# A minibinder on the helical face of a Streptomyces acyl carrier protein

The binder covered a mostly helical patch on an acyl carrier protein from Streptomyces. Aromatic and aliphatic side chains made up the middle of this surface, with acidic residues and loops around its rim. All structures and outcomes here were computed rather than measured, so the predicted effects on binding may be mistaken.

Target sequence: MADAAASPLTPETVLAAVAESMNAEASAEFRLDTPIVVDSFALVWLQHLLEEKHDLVIDPQYADLQNFSTPQAIYDYIRAHHPDRTGTEAEPAPAAPREEFRATAH

Starting binder, 63 residues: GYTPEEWREIFRSNQREAGWSPESERRVAALGPRARARVIDLLIKYVAEMRRFVRENGLEPPQ

Predicted starting complex, target first:
């Protein structure tokens, strides 16, 4: 392990991982409030990225995917289940109003 | 949460994506053998969990 206190994941860290898992890295319009639909491959690739790049293992149930509606919501899931990895004991920020677009679909 | 129709669309999409799109195949093929085995095992697990979840919640797509 490079550090005893692994670098905390931030919303921006999670945004980058989600974008890569959905093959959306090239979209400048992919933001924390971008509505998304996470399929099984994207979920598994996200898990792979978190394990490889951030030493974090998540174990979401399939039903948790209904809460994976934006990258921010995925960060909130991680914070709720792994608060020691997000570097905060504070309550999660409220979800921002969504902006509709389907960059990952096109 | 998602409506029943949205869950059915997610279920169909997950079947296709877990069923080896060309992009997914390339990404998995580029992994080392250990990481590839883990990704494949997770895909199999989540497809099975997805089918069980859909059945248990009455969300099965029409045939």
């Amino acid at each position: 392990m490079a550090d005893a206190a692994a670098s905390p994941l931030t919303p921006e860290t999670v945004l980058a991982a989600v974008a890569e898992s959905m093959n959306a890295e090239a979209s400048a319009e992919f933001r924390l409030d971008t509505p998304i639909v996470v399929d099984s491959f994207a979920l598994v690739w996200l898990q792979h990225l978190l394990e490889e790049k951030h030493d974090l293992v998540i174990d979401p149930q399939y039903a948790d995917l209904q809460n994976f509606s934006t990258p921010q919501a995925i960060y909130d899931y991680i914070r709720a289940h792994h608060p020691d990895r997000t570097g905060t004991e504070a309550e999660p920020a409220p979800a921002a109003p969504r902006e509709e677009f389907r960059a990952t679909a096109h | 949460g998602y409506t029943p129709e949205e869950w059915r669309e997610i279920f169909r999409s997950n079947q296709r994506e877990a069923g080896w799109s060309p992009e997914s195949e390339r990404r998995v093929a580029a992994l080392g053998p250990r990481a590839r085995a883990r990704v494949i095992d997770l895909l199999i697990k989540y497809v099975a969990e997805m089918r069980r979840f859909v059945r248990e919640n009455g969300l099965e797509p029409p045939q």

The binder's third helix lay along target F41, L43, V44, Q47 and H48, reaching Y62 at its far end. Its second helix and the following loop covered target F41 and W45, while its first helix passed the target loop containing D39. Each variant was made from the best design so far, the baseline, and compared with it.

## The Y62 end and the acidic rim

The first variant, M50Q, was predicted to be neutral. Methionine at this third-helix position had rested against target Y62, and the more polar glutamine did the same. Elsewhere, binder W7 left Y62 and binder N14 lost its hydrogen bond to the target S40 backbone, but binder E17 also ceased to crowd the like-charged target D39. These effects may have offset one another, and the starting design remained the baseline.

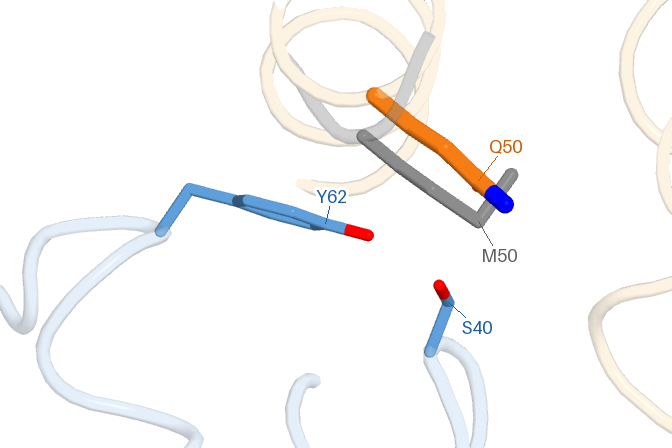
M50Q near target S40 and Y62, with the old side chain in gray, the new one in orange and target residues in blue. Throughout, dashed lines are the polar contacts of just the one model drawn; the text counts only contacts that most of the models share.

Y2D, E17R, L31Y and L42Y together were strongly disfavored by the calculation, which could no longer place the binder reliably. In the baseline, binder Y2 had touched target L65 and Q66, L31 had covered target W45 and H48, and L42 had met target V44. Arginine at 17 might have complemented target D39, but any gain was hidden among changes to these nonpolar contacts.

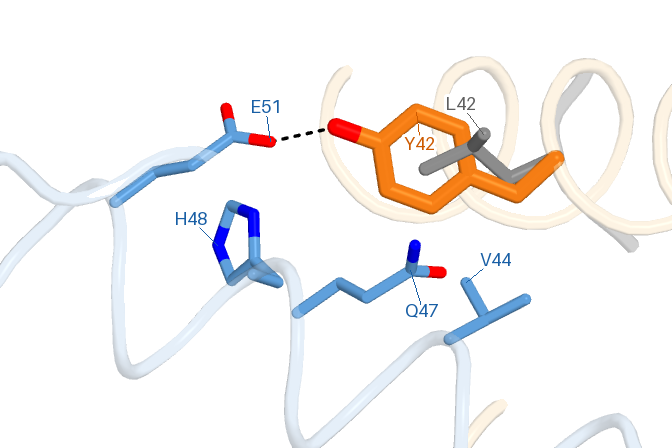
L42Y with target V44, Q47, H48 and E51.

The combination of E17T, E23A, L31Y and R38K was predicted to diminish binding sharply, again without a dependable model of the complex. Binder E23 had only grazed target N23, whereas R38 had formed a salt bridge with target E51. Lysine kept the charge but had less reach and fewer hydrogen-bond donors. Tyrosine at 31, shared with the previous variant, may have been too bulky beside target W45 and H48, though it was never tested alone.

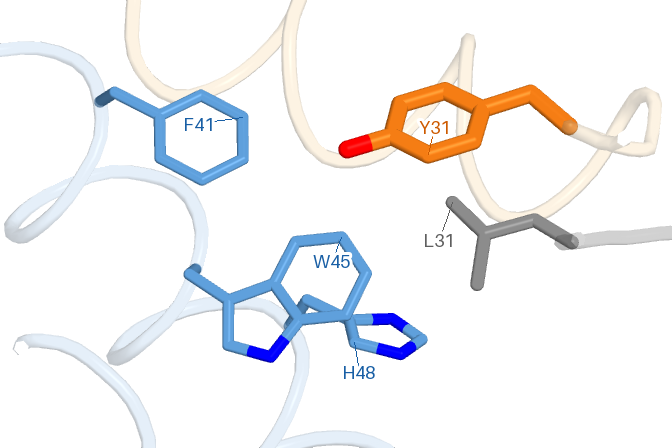
L31Y overlaid on the baseline pose, beside target F41, W45 and H48.

For E17N with R38M, the prediction was severely deleterious. Asparagine removed the negative charge near target D39, and methionine removed the positive charge opposite target E51. Losing the salt bridge seemed the likelier problem, but the binder's position was too uncertain to show it.

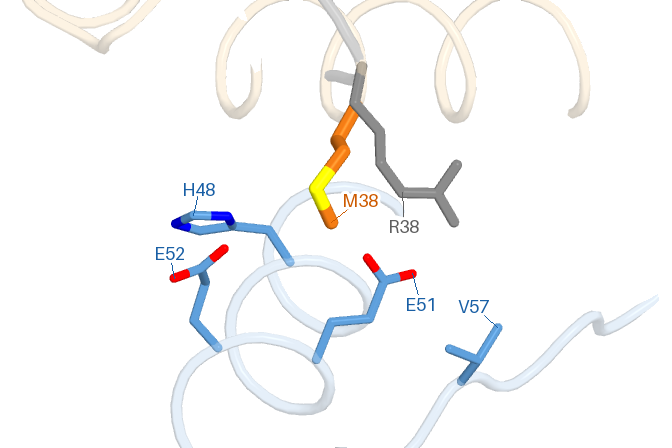
R38M superimposed on the baseline pose, with target H48, E51, E52 and V57.

N14T paired with R38W was also heavily disfavored by the calculation. Binder N14 had lain against target D39 and hydrogen-bonded to the S40 backbone, which the shorter threonine might not reach. Tryptophan at 38 offered target E51 a large neutral ring in place of a counter-charge. No convincing complex emerged to separate the two effects.

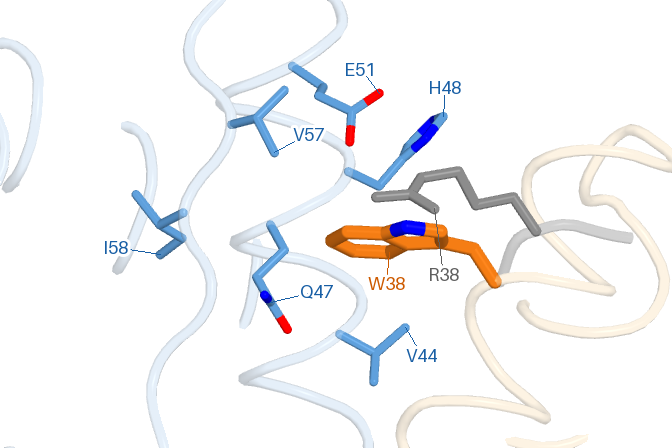
R38W among target V44, Q47, H48, E51, V57 and I58.

## The third helix and its flanks

A variant carrying N14D, L43A, Y46P and M50F was predicted to diminish binding greatly, and its docking was unresolved. Aspartate at 14 brought another acid toward target D39, while alanine stripped away most of binder L43, which had covered target F41 and V44. Binder Y46 had contacted target L43 and V44 and hydrogen-bonded to Q47 and the P60 backbone. Proline could not reproduce those bonds and probably distorted the helix too. The effect of phenylalanine beside target Y62 could not be read separately.

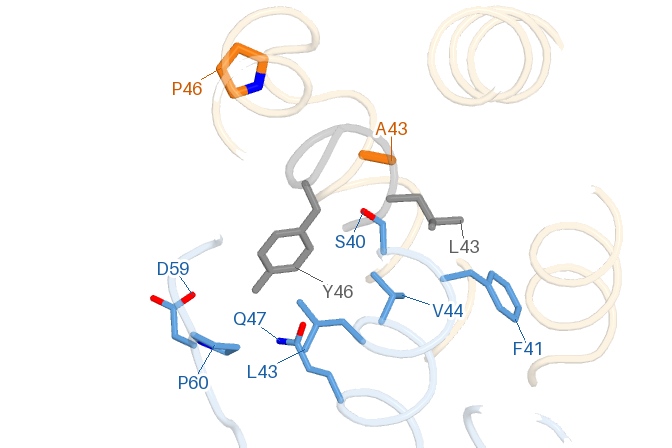
Y46P and L43A laid onto the baseline pose, facing target S40, F41, L43, V44, Q47, D59 and P60.

K45R was predicted to make no real difference and was not kept. The binder's lysine had formed a salt bridge with target D59, whereas arginine only brushed that residue. This particular bridge apparently contributed little, or a nearby positive charge was enough.

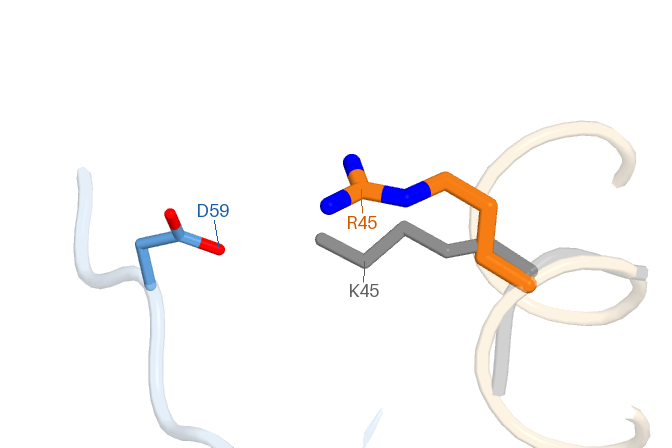
K45R beside target D59.

The calculation disfavored S13T with V39E and gave no trustworthy placement for the pair of proteins. Binder S13 had made only a glancing contact with target D39, but V39 had sat against target V44 and H48. Glutamate there would have put a charge against a largely nonpolar surface, making it the more plausible culprit.

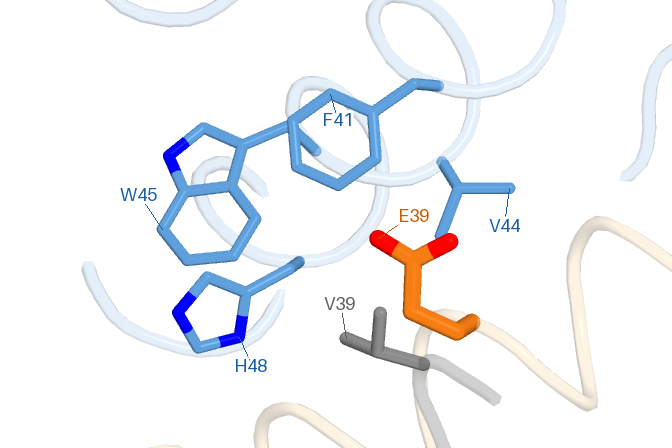
V39E overlaid on the baseline pose, near target F41, V44, W45 and H48.

R27D, on its own, was predicted to be highly deleterious. This second-helix arginine had lain along target W45 and donated a hydrogen bond to the backbone of target E20. Aspartate was too short to cover the ring, lacked a donor for the carbonyl and brought negative charge to an acidic neighborhood. Those losses could explain why the binder no longer found a well-defined position.

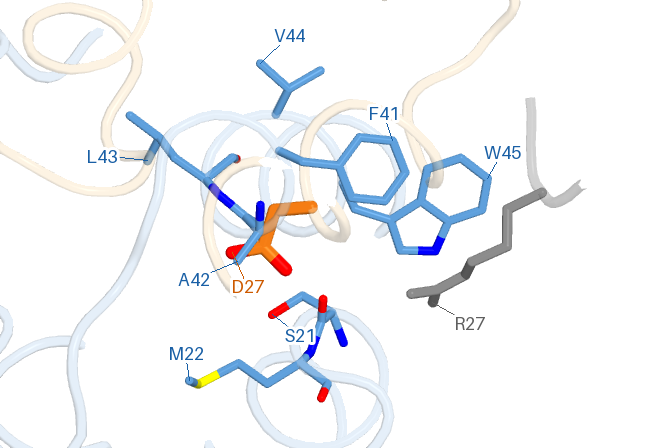
R27D set into the baseline pose, with target S21, M22 and F41 through W45.

I10L with R38Y was predicted to diminish binding substantially, leaving the arrangement of the complex in doubt. Binder I10 had touched target V37, and leucine kept its nonpolar character with different branching. Tyrosine at 38 could not form the salt bridge to target E51. Every replacement of R38 had now fared badly, although each had come with other changes.

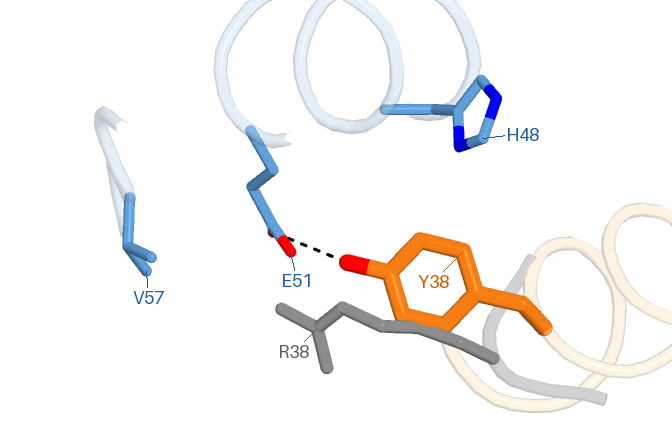
R38Y near target H48, E51 and V57.

## Around target Q47 and the P60 loop

Y46L together with M50R was favored by the calculation and became the baseline. Leucine gave up the tyrosine's hydrogen bonds to target Q47 and P60 and settled against target S40, L43 and Y62. Arginine at 50 leaned on Y62, as methionine had.

The binder also shifted on the target. Its F11 reached target F41 and its E49 hydrogen-bonded to the target Y62 backbone, while binder Y2 and W7 left target Q66 and W7 also left Y62. The smaller side chain at 46 may have allowed this reseating, but neither change was isolated.

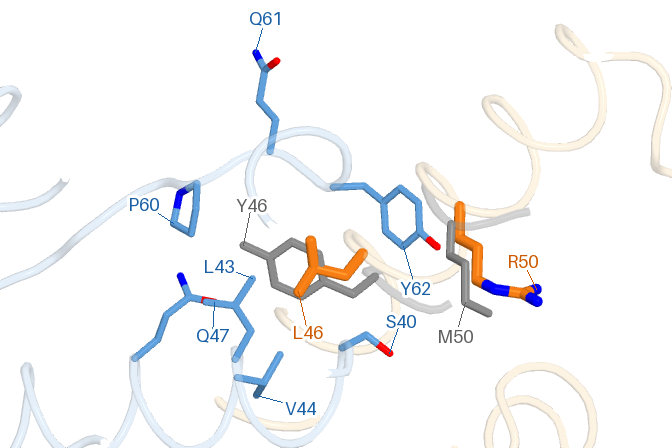
Y46L and M50R with target S40, L43, V44, Q47, P60, Q61 and Y62.

Adding R27F, V39L, L46R and F53I was predicted to be very deleterious, and no reliable binding geometry remained. Phenylalanine at 27 could not hydrogen-bond to the target E20 backbone, and arginine at 46 put a charge where leucine had met target L43 and Y62. The other changes enlarged the side chain against target V44 and H48 and removed a ring from beside Y62. Any of these could have contributed.

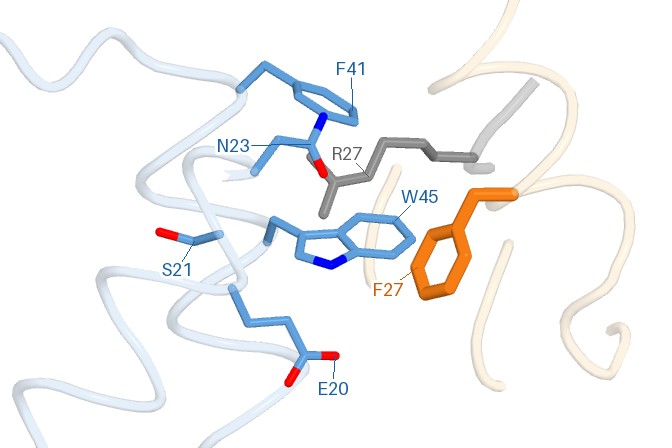
R27F superimposed on the baseline pose, by target E20, S21, N23, F41 and W45.

G1S, N14L, E23D and E49Q were jointly predicted to boost binding, and all four were carried forward. Binder positions 1 and 14 made no consistent target contact before or after, and D23 merely skimmed target N23. The clearest difference was at 49, where glutamine kept the hydrogen bond to the target Y62 backbone, added one to target Q61 and packed against that residue. An amide, able both to donate and to accept, plausibly suited this loop, though the gain belonged to the set as a whole.

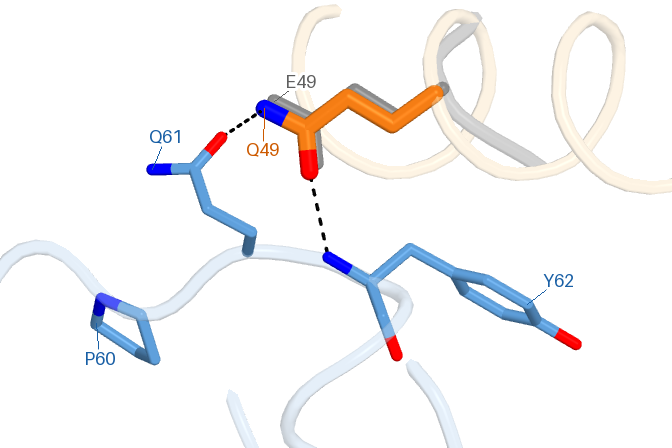
E49Q next to target P60, Q61 and Y62.

The single change L42F was strongly favored by the calculation and gave the next baseline. In the shifted pose, the binder's leucine had touched target V44 and Q47. Phenylalanine kept those contacts and extended to target P60, while binder L46 gained contact with V44 and binder W20 formed a hydrogen bond to target S40. The ring probably filled the space between the target's helix and loop more completely. The earlier L42Y was no fair comparison, since it carried an extra hydroxyl, came with three other changes and preceded the shift.

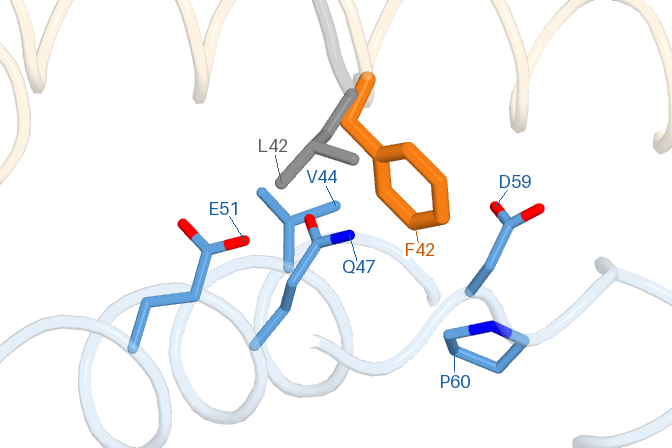
L42F with target V44, Q47, E51, D59 and P60.

## The F41 and W45 patch

With R27L alone, binding was predicted to fall steeply. In this baseline the binder's arginine lay across target F41 and W45 and hydrogen-bonded to the backbones of target E20 and S21. Leucine offered nonpolar surface but neither the reach nor the donors, and the binder could not be positioned with any assurance. Hydrophobic contact alone appeared insufficient here.

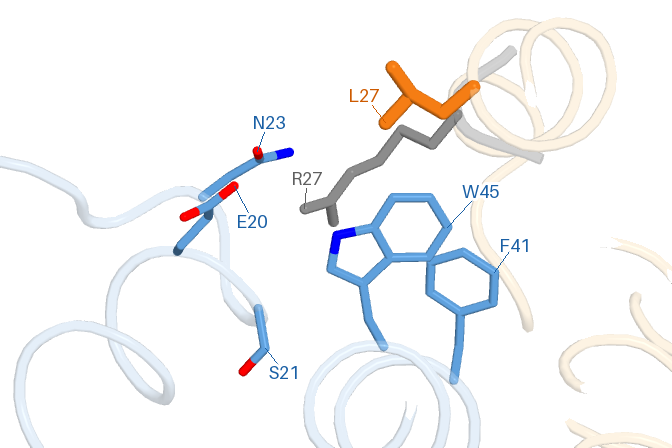
R27L laid onto the baseline pose, near target E20, S21, N23, F41 and W45.

The calculation strongly disfavored S24T, R27E, L43Y and Q63N in combination and produced no credible complex. Glutamate reversed the charge at 27, while the changes at binder 24 and 43 added bulk against target F41. Binder Q63 had hydrogen-bonded to target S40 through its own backbone, which asparagine could in principle also do. Given the single changes at 27, losing arginine may have been enough to account for the result.

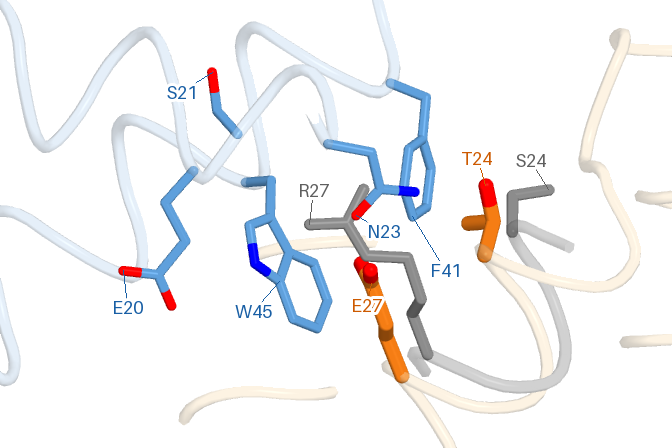
R27E and S24T overlaid on the baseline pose, with target E20, S21, N23, F41 and W45.

R27K, L43K, L46M and Q63D were together predicted to be markedly deleterious, with the binder's placement again uncertain. Lysine at 27 preserved the charge but lacked the flat guanidinium group suited to lying on a ring and bridging neighboring carbonyls. However, lysine at binder 43 also introduced charge against target F41 and V44, methionine altered the packing at 46, and aspartate added an acid near target S40. Whether lysine alone could serve at 27 remained open.

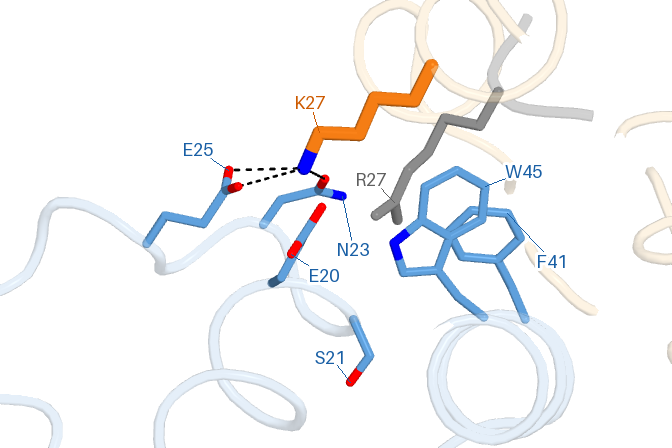
R27K with target E20, S21, N23, E25, F41 and W45.

R27Y with A35V was predicted to diminish binding severely. Tyrosine might have stacked on target W45, but its hydroxyl was unlikely to replace arginine's bonds to the target E20 and S21 backbones. Valine enlarged binder A35, which had only just reached target H48. Without a dependable structure these explanations were tentative, and the baseline stood.

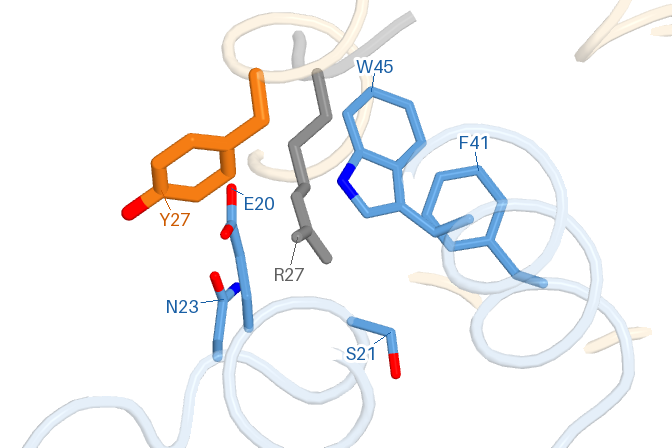
R27Y set into the baseline pose, beside target E20, S21, N23, F41 and W45.

## The whole interface

The best design overall was the L42F variant, which differed from the start by G1S, N14L, E23D, L42F, Y46L, E49Q and M50R. The calculation favored it over the starting design by a wide margin and modelled its interface with confidence.

Final binder: SYTPEEWREIFRSLQREAGWSPDSERRVAALGPRARARVIDFLIKLVAQRRRFVRENGLEPPQ

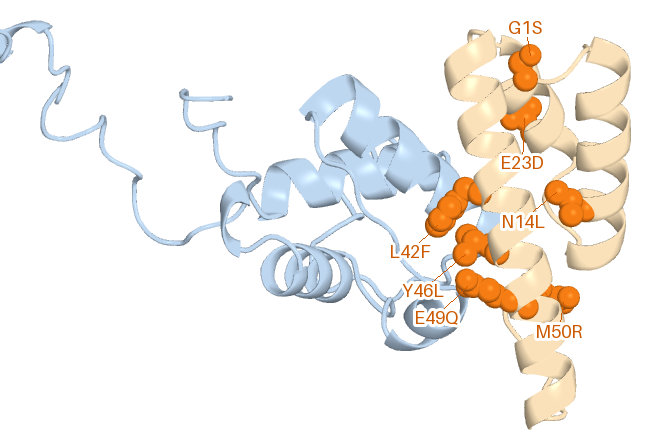
The final complex, with the target in pale blue, the binder in pale orange and side chains that differ from the start as orange spheres.

On this target, the predictions favored a nonpolar center with well-placed polar groups at its edges. The firmest evidence was for arginine at binder 27, covering target F41 and W45 while bonding to the E20 and S21 backbones, and for phenylalanine at binder 42, spanning target V44, Q47 and P60. Around them, binder F11, W20, V28, L31, V39 and L43 covered the surface formed by target F41, V44, W45 and H48.

Less directly, the predictions favored arginine at binder 38 opposite target E51, leucine at 46 against target L43 and Y62, and glutamine at 49 along the target's Q61–Y62 loop. Binder 45 accepted either lysine or arginine, and binder 50 accepted several long, flexible side chains against target Y62. The changes to avoid were any replacement of R27 and, on the weaker evidence of combined changes, loss of R38, tyrosine at 31, charges at 39, 43 or 46, and proline within the third helix.